# Redesigning a Minibinder Against a Viral Ribonuclease H

The target is a viral ribonuclease H, a type of enzyme that cleaves the RNA strand of RNA–DNA hybrids. Its binding site combines helices and loops, presenting aromatic side chains alongside asparagines and lysines.

Target sequence: MYNIFTDGACRGNPGAASWAFVVYNSSGDEVGHKSGIDGLSTNNAMELEAILSALCHVATNADKYKSVGGVTIHTDSAFCVNVVTQWMDGWQANGWTKKSPGPIKNLEVIKKIHKYWHICGNTVGNVQLAKVAGHSGVRGNERADELCNIALDTMK

Starting binder, a helical protein of 90 residues: SEEEIARREKEAMEELGGIWMDINDLLDKLRYRGDEVDPDDERELERIERNMQALEQKYDVSRFTEKTRRLIEQGKEEIAEARRRLRRMR

The two are predicted to dock like this:
Amino acid sequence: MYNIFTDGACRGNPGAASWAFVVYNSSGDEVGHKSGIDGLSTNNAMELEAILSALCHVATNADKYKSVGGVTIHTDSAFCVNVVTQWMDGWQANGWTKKSPGPIKNLEVIKKIHKYWHICGNTVGNVQLAKVAGHSGVRGNERADELCNIALDTMK
Amino acid sequence: SEEEIARREKEAMEELGGIWMDINDLLDKLRYRGDEVDPDDERELERIERNMQALEQKYDVSRFTEKTRRLIEQGKEEIAEARRRLRRMR
Repeated sequence: MYNIFTDGACRGNPGAASWAFVVYNSSGDEVGHKSGIDGLSTNNAMELEAILSALCHVATNADKYKSVGGVTIHTDSAFCVNVVTQWMDGWQANGWTKKSPGPIKNLEVIKKIHKYWHICGNTVGNVQLAKVAGHSGVRGNERADELCNIALDTMK
Repeated sequence: SEEEIARREKEAMEELGGIWMDINDLLDKLRYRGDEVDPDDERELERIERNMQALEQKYDVSRFTEKTRRLIEQGKEEIAEARRRLRRMR
């Protein structure tokens, strides 16, 4: 089973922003990573974008992830975990609306996450999204944070 | 009945998702605010506090699953954190 760590970063909010994910094999070795930038975004948007990008990567490599028994995607955002695992299916079924006033924030990214979450479930099977565990997840999360900062530094 | 409790729990979860989104957005703004005070943040927090309070008054949450109760308590902790941040900024 593989593990993917995701993170987002922002210099100001809104501000120059980045996202990253890093892939670890079953032995705990880093076997891949990816990052991206946005000239003006928010930290929450980048955390969601990192998850989306990881899901797209998993979907693109579904045979590999199925053959290794699946993947857990990690984030330090309890909100992102609960959107994906608890709320977004209900929002989709209700036409992408919430009961409180105002719009669903970051809706376009959340719609894409919904699409790829279910693609990954259908093609890989064992795909999980989890809150970063205490010390056991810290190095992967720190590596994703490092990649975000490297990406931000390229925006000069 | 179990069926009625489950139906009410689903309804409460939909309302809770909106509250979680609203508090997450507010905390994101406050994370980078520094010393800058925005009266709209206080009004938004008051609205979010009222919405959570109303949810707990509308539903007998003690009858819900442990998962849902934890999400309610975690949401309340996020709201309390936003309140603490705004007090420090004043």

All structures, and all judgments of whether binding rises, falls or holds, are computed rather than measured. Each candidate introduces substitutions into the incumbent, the best binder so far, and is compared with it.

## 1. D22P + D25N

D22P + D25N is predicted to make the binder far inferior to the incumbent, here the starting design. In the binder's first helix, Asp22 forms a salt bridge with target Lys98 and a hydrogen bond with Ser100, while Asp25 pairs with target Lys105. The variant cannot be placed reliably on the target. Proline may disrupt the helix, although two negative charges also disappear.

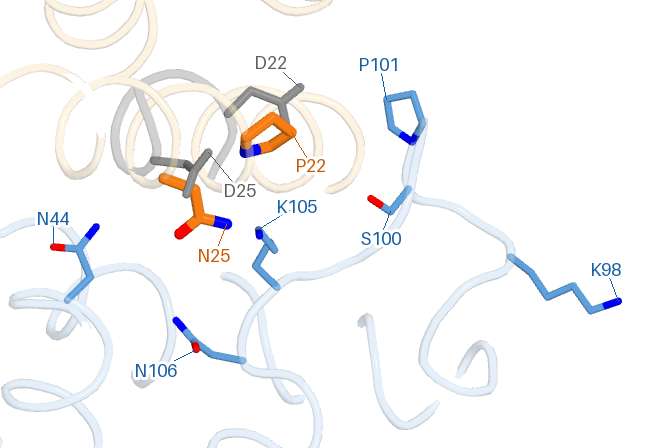
D22P and D25N near target Lys98, Ser100 and Lys105, with old side chains gray, new ones orange and target residues blue. Throughout, dashed lines are the polar contacts of just the one model drawn; the text goes by what most predictions agree on, which may be fewer bonds.

## 2. W20E

Versus the incumbent, the W20E variant is expected to bind about equally well. Glutamate rests against target Phe79 and Trp87, as tryptophan does, so a large ring appears unnecessary at this first-helix position. The incumbent stays.

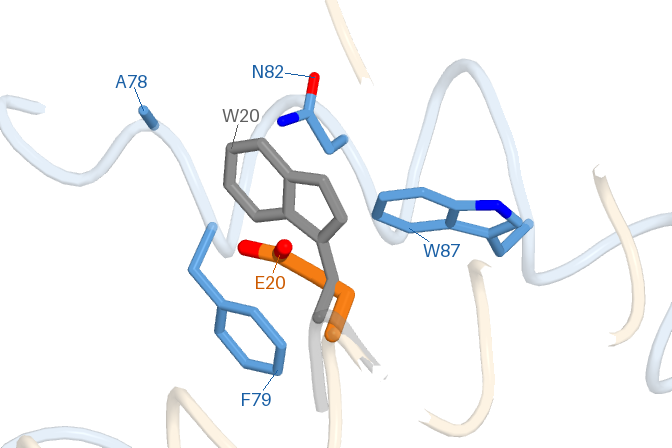
W20E beside target Phe79 and Trp87.

## 3. L16S

The prediction is that L16S greatly weakens binding. Leu16, in the binder's first helix, packs against target Trp87, which serine hardly reaches. Binder contacts with target Lys98, Lys99 and Ser100 also lapse, suggesting that leucine's hydrophobic bulk helps seat the whole segment.

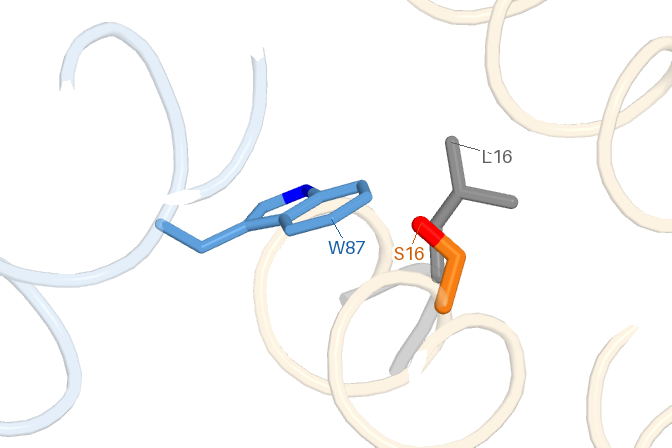
L16S beside target Trp87.

## 4. M13I + D28A

The computed verdict on M13I + D28A is detrimental. In the binder's first helix, Ile13 keeps the backbone hydrogen bond to target Trp87 but loses methionine's packing. Alanine cannot reproduce the hydrogen bonds of Asp28 to target Asn13 and Asn44. Either loss could be responsible.

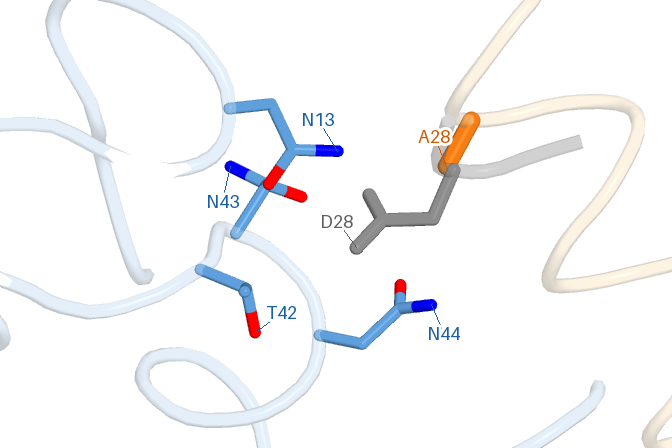
D28A near target Asn13, Asn43 and Asn44.

## 5. Y32T

Against the target, the Y32T variant is predicted to perform on par with the incumbent. The binder's Tyr32, late in the first helix, covers target Gly12, Asn13 and Asn43. Threonine contacts only Asn13 but hydrogen-bonds to it, which may compensate. Tyrosine is retained.

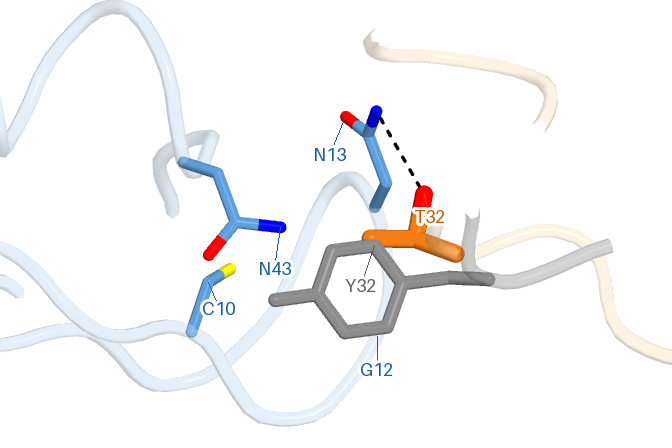
Y32T near target Gly12, Asn13 and Asn43.

## 6. E14V + K67R

In modelled binding, E14V + K67R makes the binder inferior to the incumbent. Valine removes the first-helix salt bridge between Glu14 and target Lys99. In the third helix, arginine only grazes target Gln86, to which Lys67 hydrogen-bonds. Two polar links vanish together, so their costs cannot be separated.

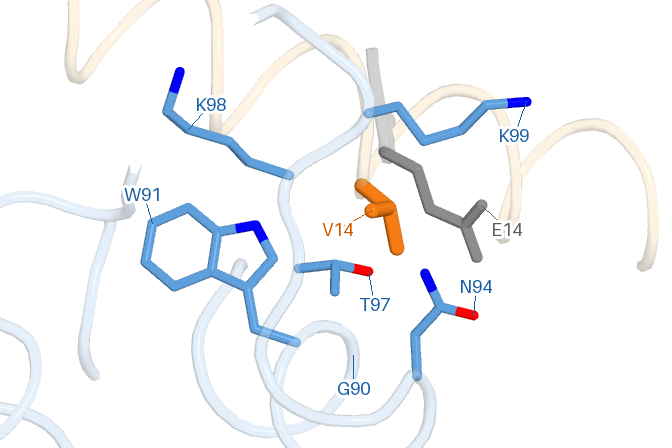
E14V near target Trp91, Lys98 and Lys99.

## 7. D25Q

Versus the incumbent, the D25Q variant is predicted to be an equally good binder. Glutamine gives up the salt bridge to target Lys105 but still packs against it. This charge therefore seems dispensable, which points toward proline as the likelier problem in candidate 1. Aspartate stays.

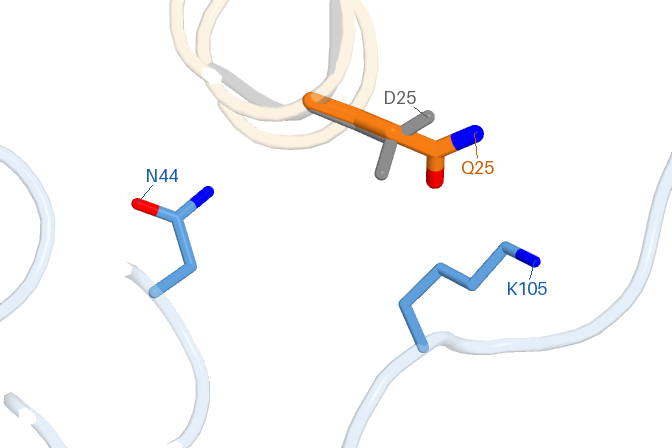
D25Q near target Asn44 and Lys105.

## 8. D28E + L86I

The expectation is that D28E + L86I strengthens binding. The binder's Asp28 hydrogen-bonds to target Asn13 and the Asn44 backbone. Glutamate, one methylene longer, instead bonds to the backbones of Asn43 and Asn44 and to the Asn44 side chain. Binder position 86, in the third helix, makes no lasting target contact with either side chain. Glutamate's reach is thus a plausible explanation, though it is not tested alone. Both substitutions enter the new incumbent.

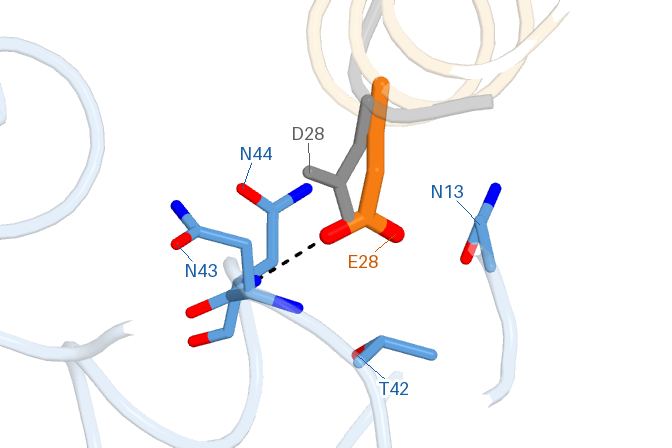
D28E near target Asn13, Asn43 and Asn44.

## 9. K67Y

K67Y is computed to be detrimental. Tyrosine preserves lysine's contacts with target Gln86 and adds a hydrogen bond to Asn82. However, the binder's Leu16 loses target Trp87, and its Leu71 loses target Gln86. The rigid ring may gain its extra bond at the expense of packing elsewhere.

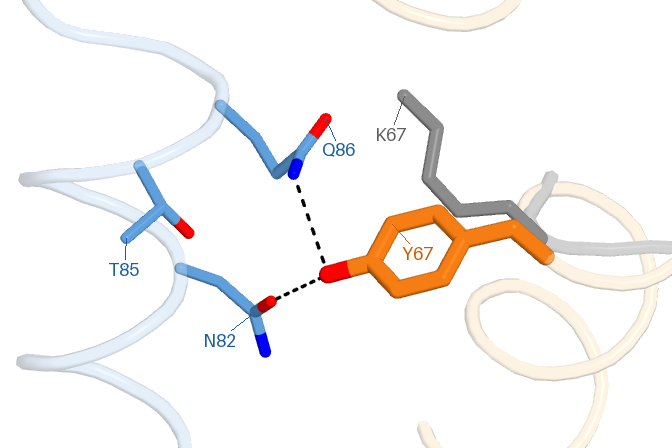
K67Y beside target Asn82 and Gln86.

## 10. D22S + E28M

Against the target, the D22S + E28M variant is expected to perform far worse than the incumbent. The binder's Ser22 keeps neither of aspartate's links to target Lys98 and Ser100. Its Met28, lacking a carboxylate, merely brushes target Asn43 and Asn44. Both losses probably matter, but their shares are unknown.

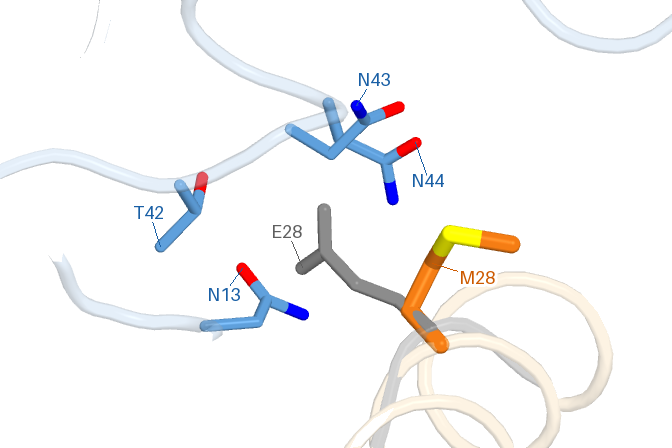
E28M near target Asn13, Asn43 and Asn44.

## 11. M21E

M21E is predicted to leave the binder far inferior to the incumbent. Met21, midway along the first helix, nestles among target Phe79, Trp91, Lys98, Ile104 and Lys105. Glutamate gains a salt bridge to Lys98 and a hydrogen bond to the Lys105 backbone, but loses packing on Trp91, Ile104 and Lys105. The binder's Asp22 also loses both partners. The new bonds probably cannot repay the cost of placing a charge in a largely hydrophobic pocket.

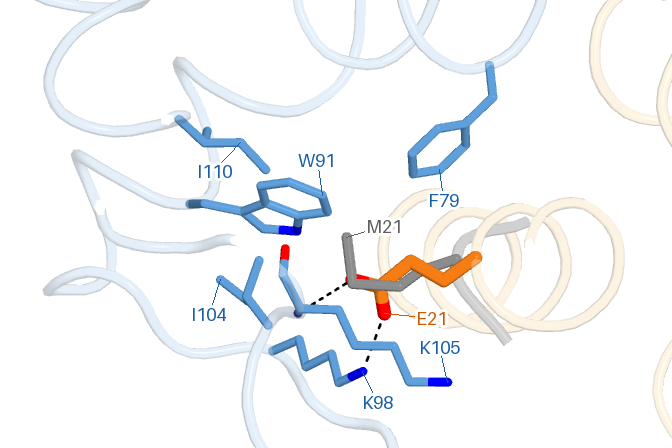
M21E among target Phe79, Trp91, Lys98, Ile104 and Lys105.

## 12. M21W

Versus the incumbent, the M21W variant is expected to be the weaker binder. Tryptophan keeps all of methionine's partners and also reaches target Ile110, yet the salt bridge from binder Asp22 to target Lys98 breaks. The pocket seems to suit a slender, flexible side chain better than a bulky ring.

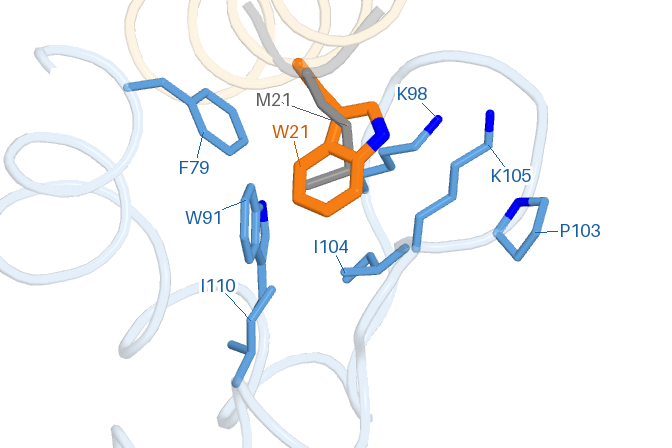
M21W among target Phe79, Trp91, Lys98, Ile104 and Ile110.

## 13. Q74F

The prediction is that Q74F sharply weakens binding. Gln74, in the binder's third helix, only skims target Asn82. Phenylalanine packs against target Ala78, and binder Trp20 gains contact with target Asn82. These added contacts do not explain the decline.

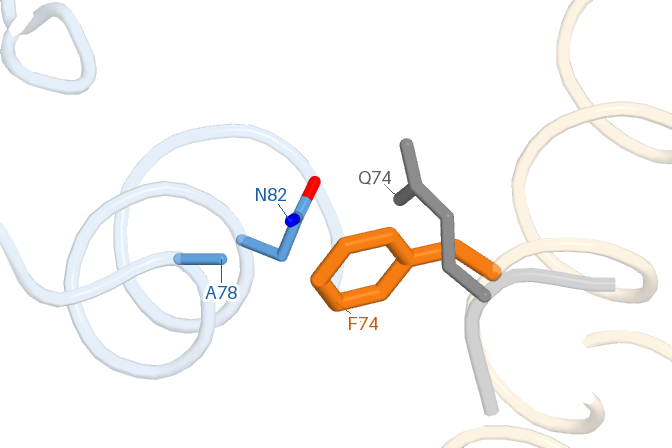
Q74F near target Ala78 and Asn82.

## 14. D22K + K67R

The computed verdict on D22K + K67R is unfavorable. This time the binder's Arg67 preserves lysine's contacts with target Gln86. Its Lys22, however, loses the links to target Lys98 and Ser100 and brings a positive charge to a lysine-rich loop. Charge reversal is the likelier cause, though arginine may contribute.

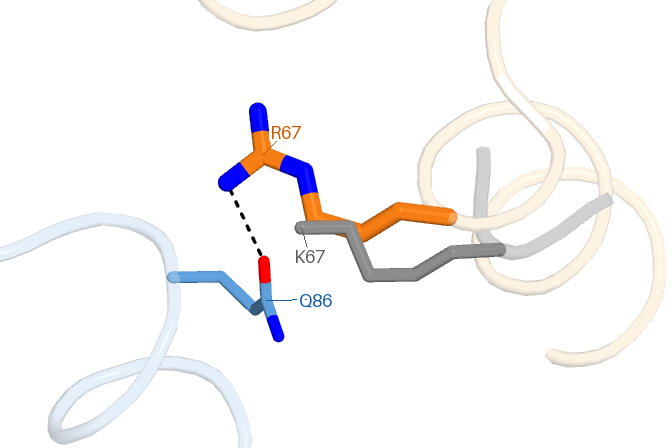
K67R beside target Gln86.

## 15. N51E

Against the target, the N51E variant is predicted to outperform the incumbent. Asn51, in the binder's second helix, has no persistent target contact, and glutamate only just reaches target Ser100 and Pro101. Meanwhile, the backbone of binder Gly18 gains a hydrogen bond to target Ser100, and binder Arg47 packs against target Pro101. The benefit may be indirect, with the added negative charge helping this lysine-rich loop settle against the binder. This candidate becomes the incumbent.

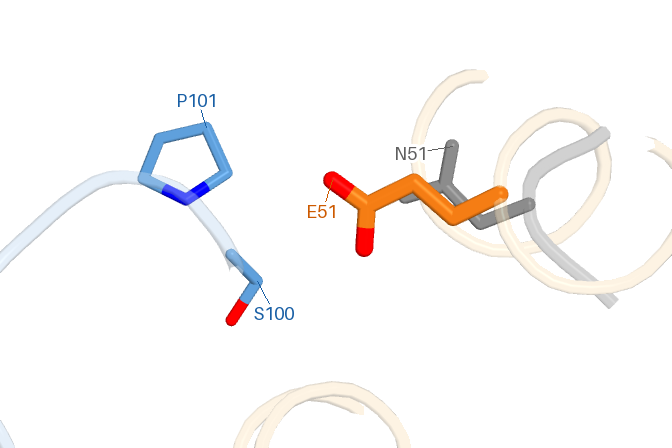
N51E near target Ser100 and Pro101.

## 16. R8K + M21E

In predicted binding, R8K + M21E makes the binder far inferior to the incumbent. Binder position 8, early in the first helix, stays clear of the target with either side chain. Glu21 again bonds to target Lys98 and the Lys105 backbone. It retains most of methionine's packing but loses target Trp91, and the pocket probably still disfavors its charge.

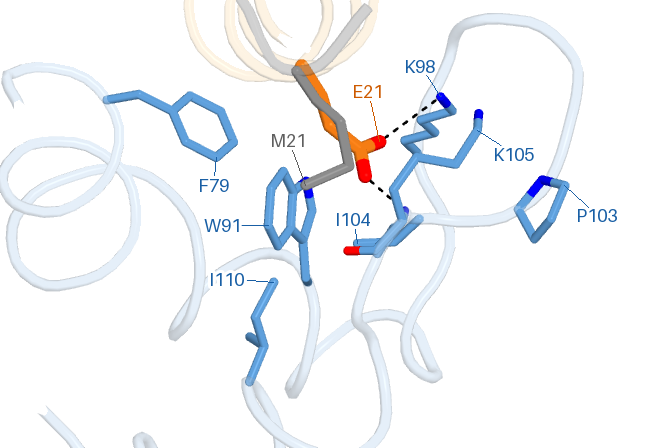
M21E among target Phe79, Trp91, Lys98, Ile104 and Lys105.

## 17. M21E

Versus the incumbent, which now carries Glu51, the M21E variant is expected to be much the weaker binder. Glutamate makes the same polar bonds and again misses target Trp91, as in every Glu21 variant. M21E alone is therefore enough to account for the outcome of candidate 16.

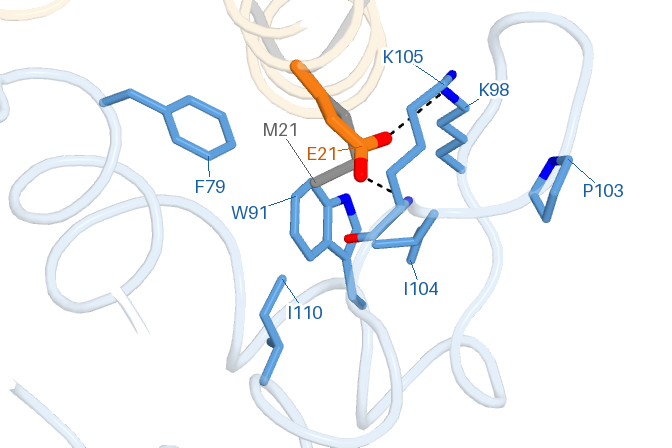
M21E near target Phe79, Trp91, Lys98 and Lys105.

## 18. D40E

The expectation is that D40E leaves binding essentially unchanged. Neither side chain engages the target from this second-helix position, and the charge is conserved. The incumbent stands.

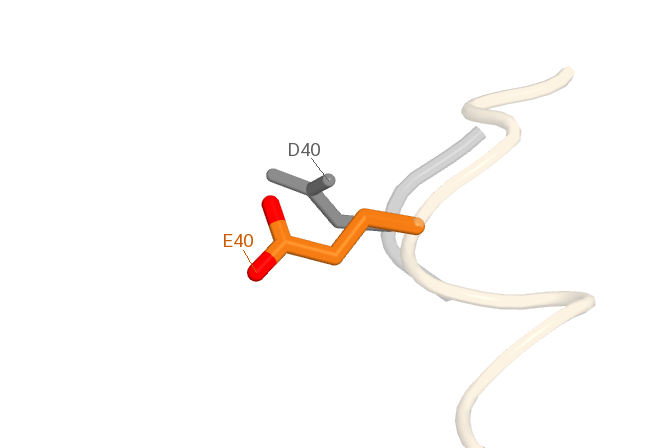
D40E, with no target residue close enough to be drawn.

## The final design

The best design overall is candidate 15, carrying D28E + N51E + L86I. It is predicted to bind better than the starting design, with a confidently modelled interface.

Final sequence: SEEEIARREKEAMEELGGIWMDINDLLEKLRYRGDEVDPDDERELERIEREMQALEQKYDVSRFTEKTRRLIEQGKEEIAEARRRIRRMR

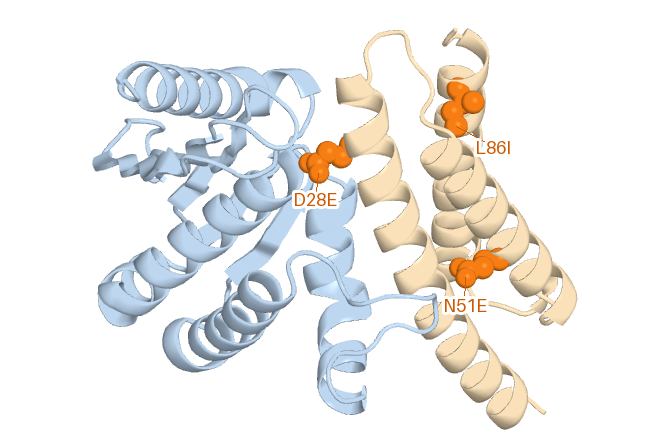
The final complex, with the target pale blue, the binder pale orange and the substituted side chains as orange spheres.

## What this target wants from a binder

The predictions favor a first helix with two hydrophobic anchors: Leu16 against target Trp87, and a flexible Met21 in the pocket lined by target Phe79, Trp91 and Ile104. They also favor carboxylates around these anchors, with Glu14 facing target Lys99, Asp22 facing target Lys98 and Ser100, and Glu28 reaching target Asn43 and Asn44, although evidence for these three comes from paired substitutions. Elsewhere, they prefer Glu51 near the target's Ser100–Pro101 loop and Lys67 at target Gln86. Binder positions 20, 25, 32 and 40 tolerate the replacements tried.

The predictions disfavor a small polar residue at binder position 16, a negative charge or bulky ring at 21, aromatic rings at 67 and 74, and probably proline or lysine at 22. Extra contacts alone are a poor guide, because several candidates gain them and are still predicted to bind more weakly.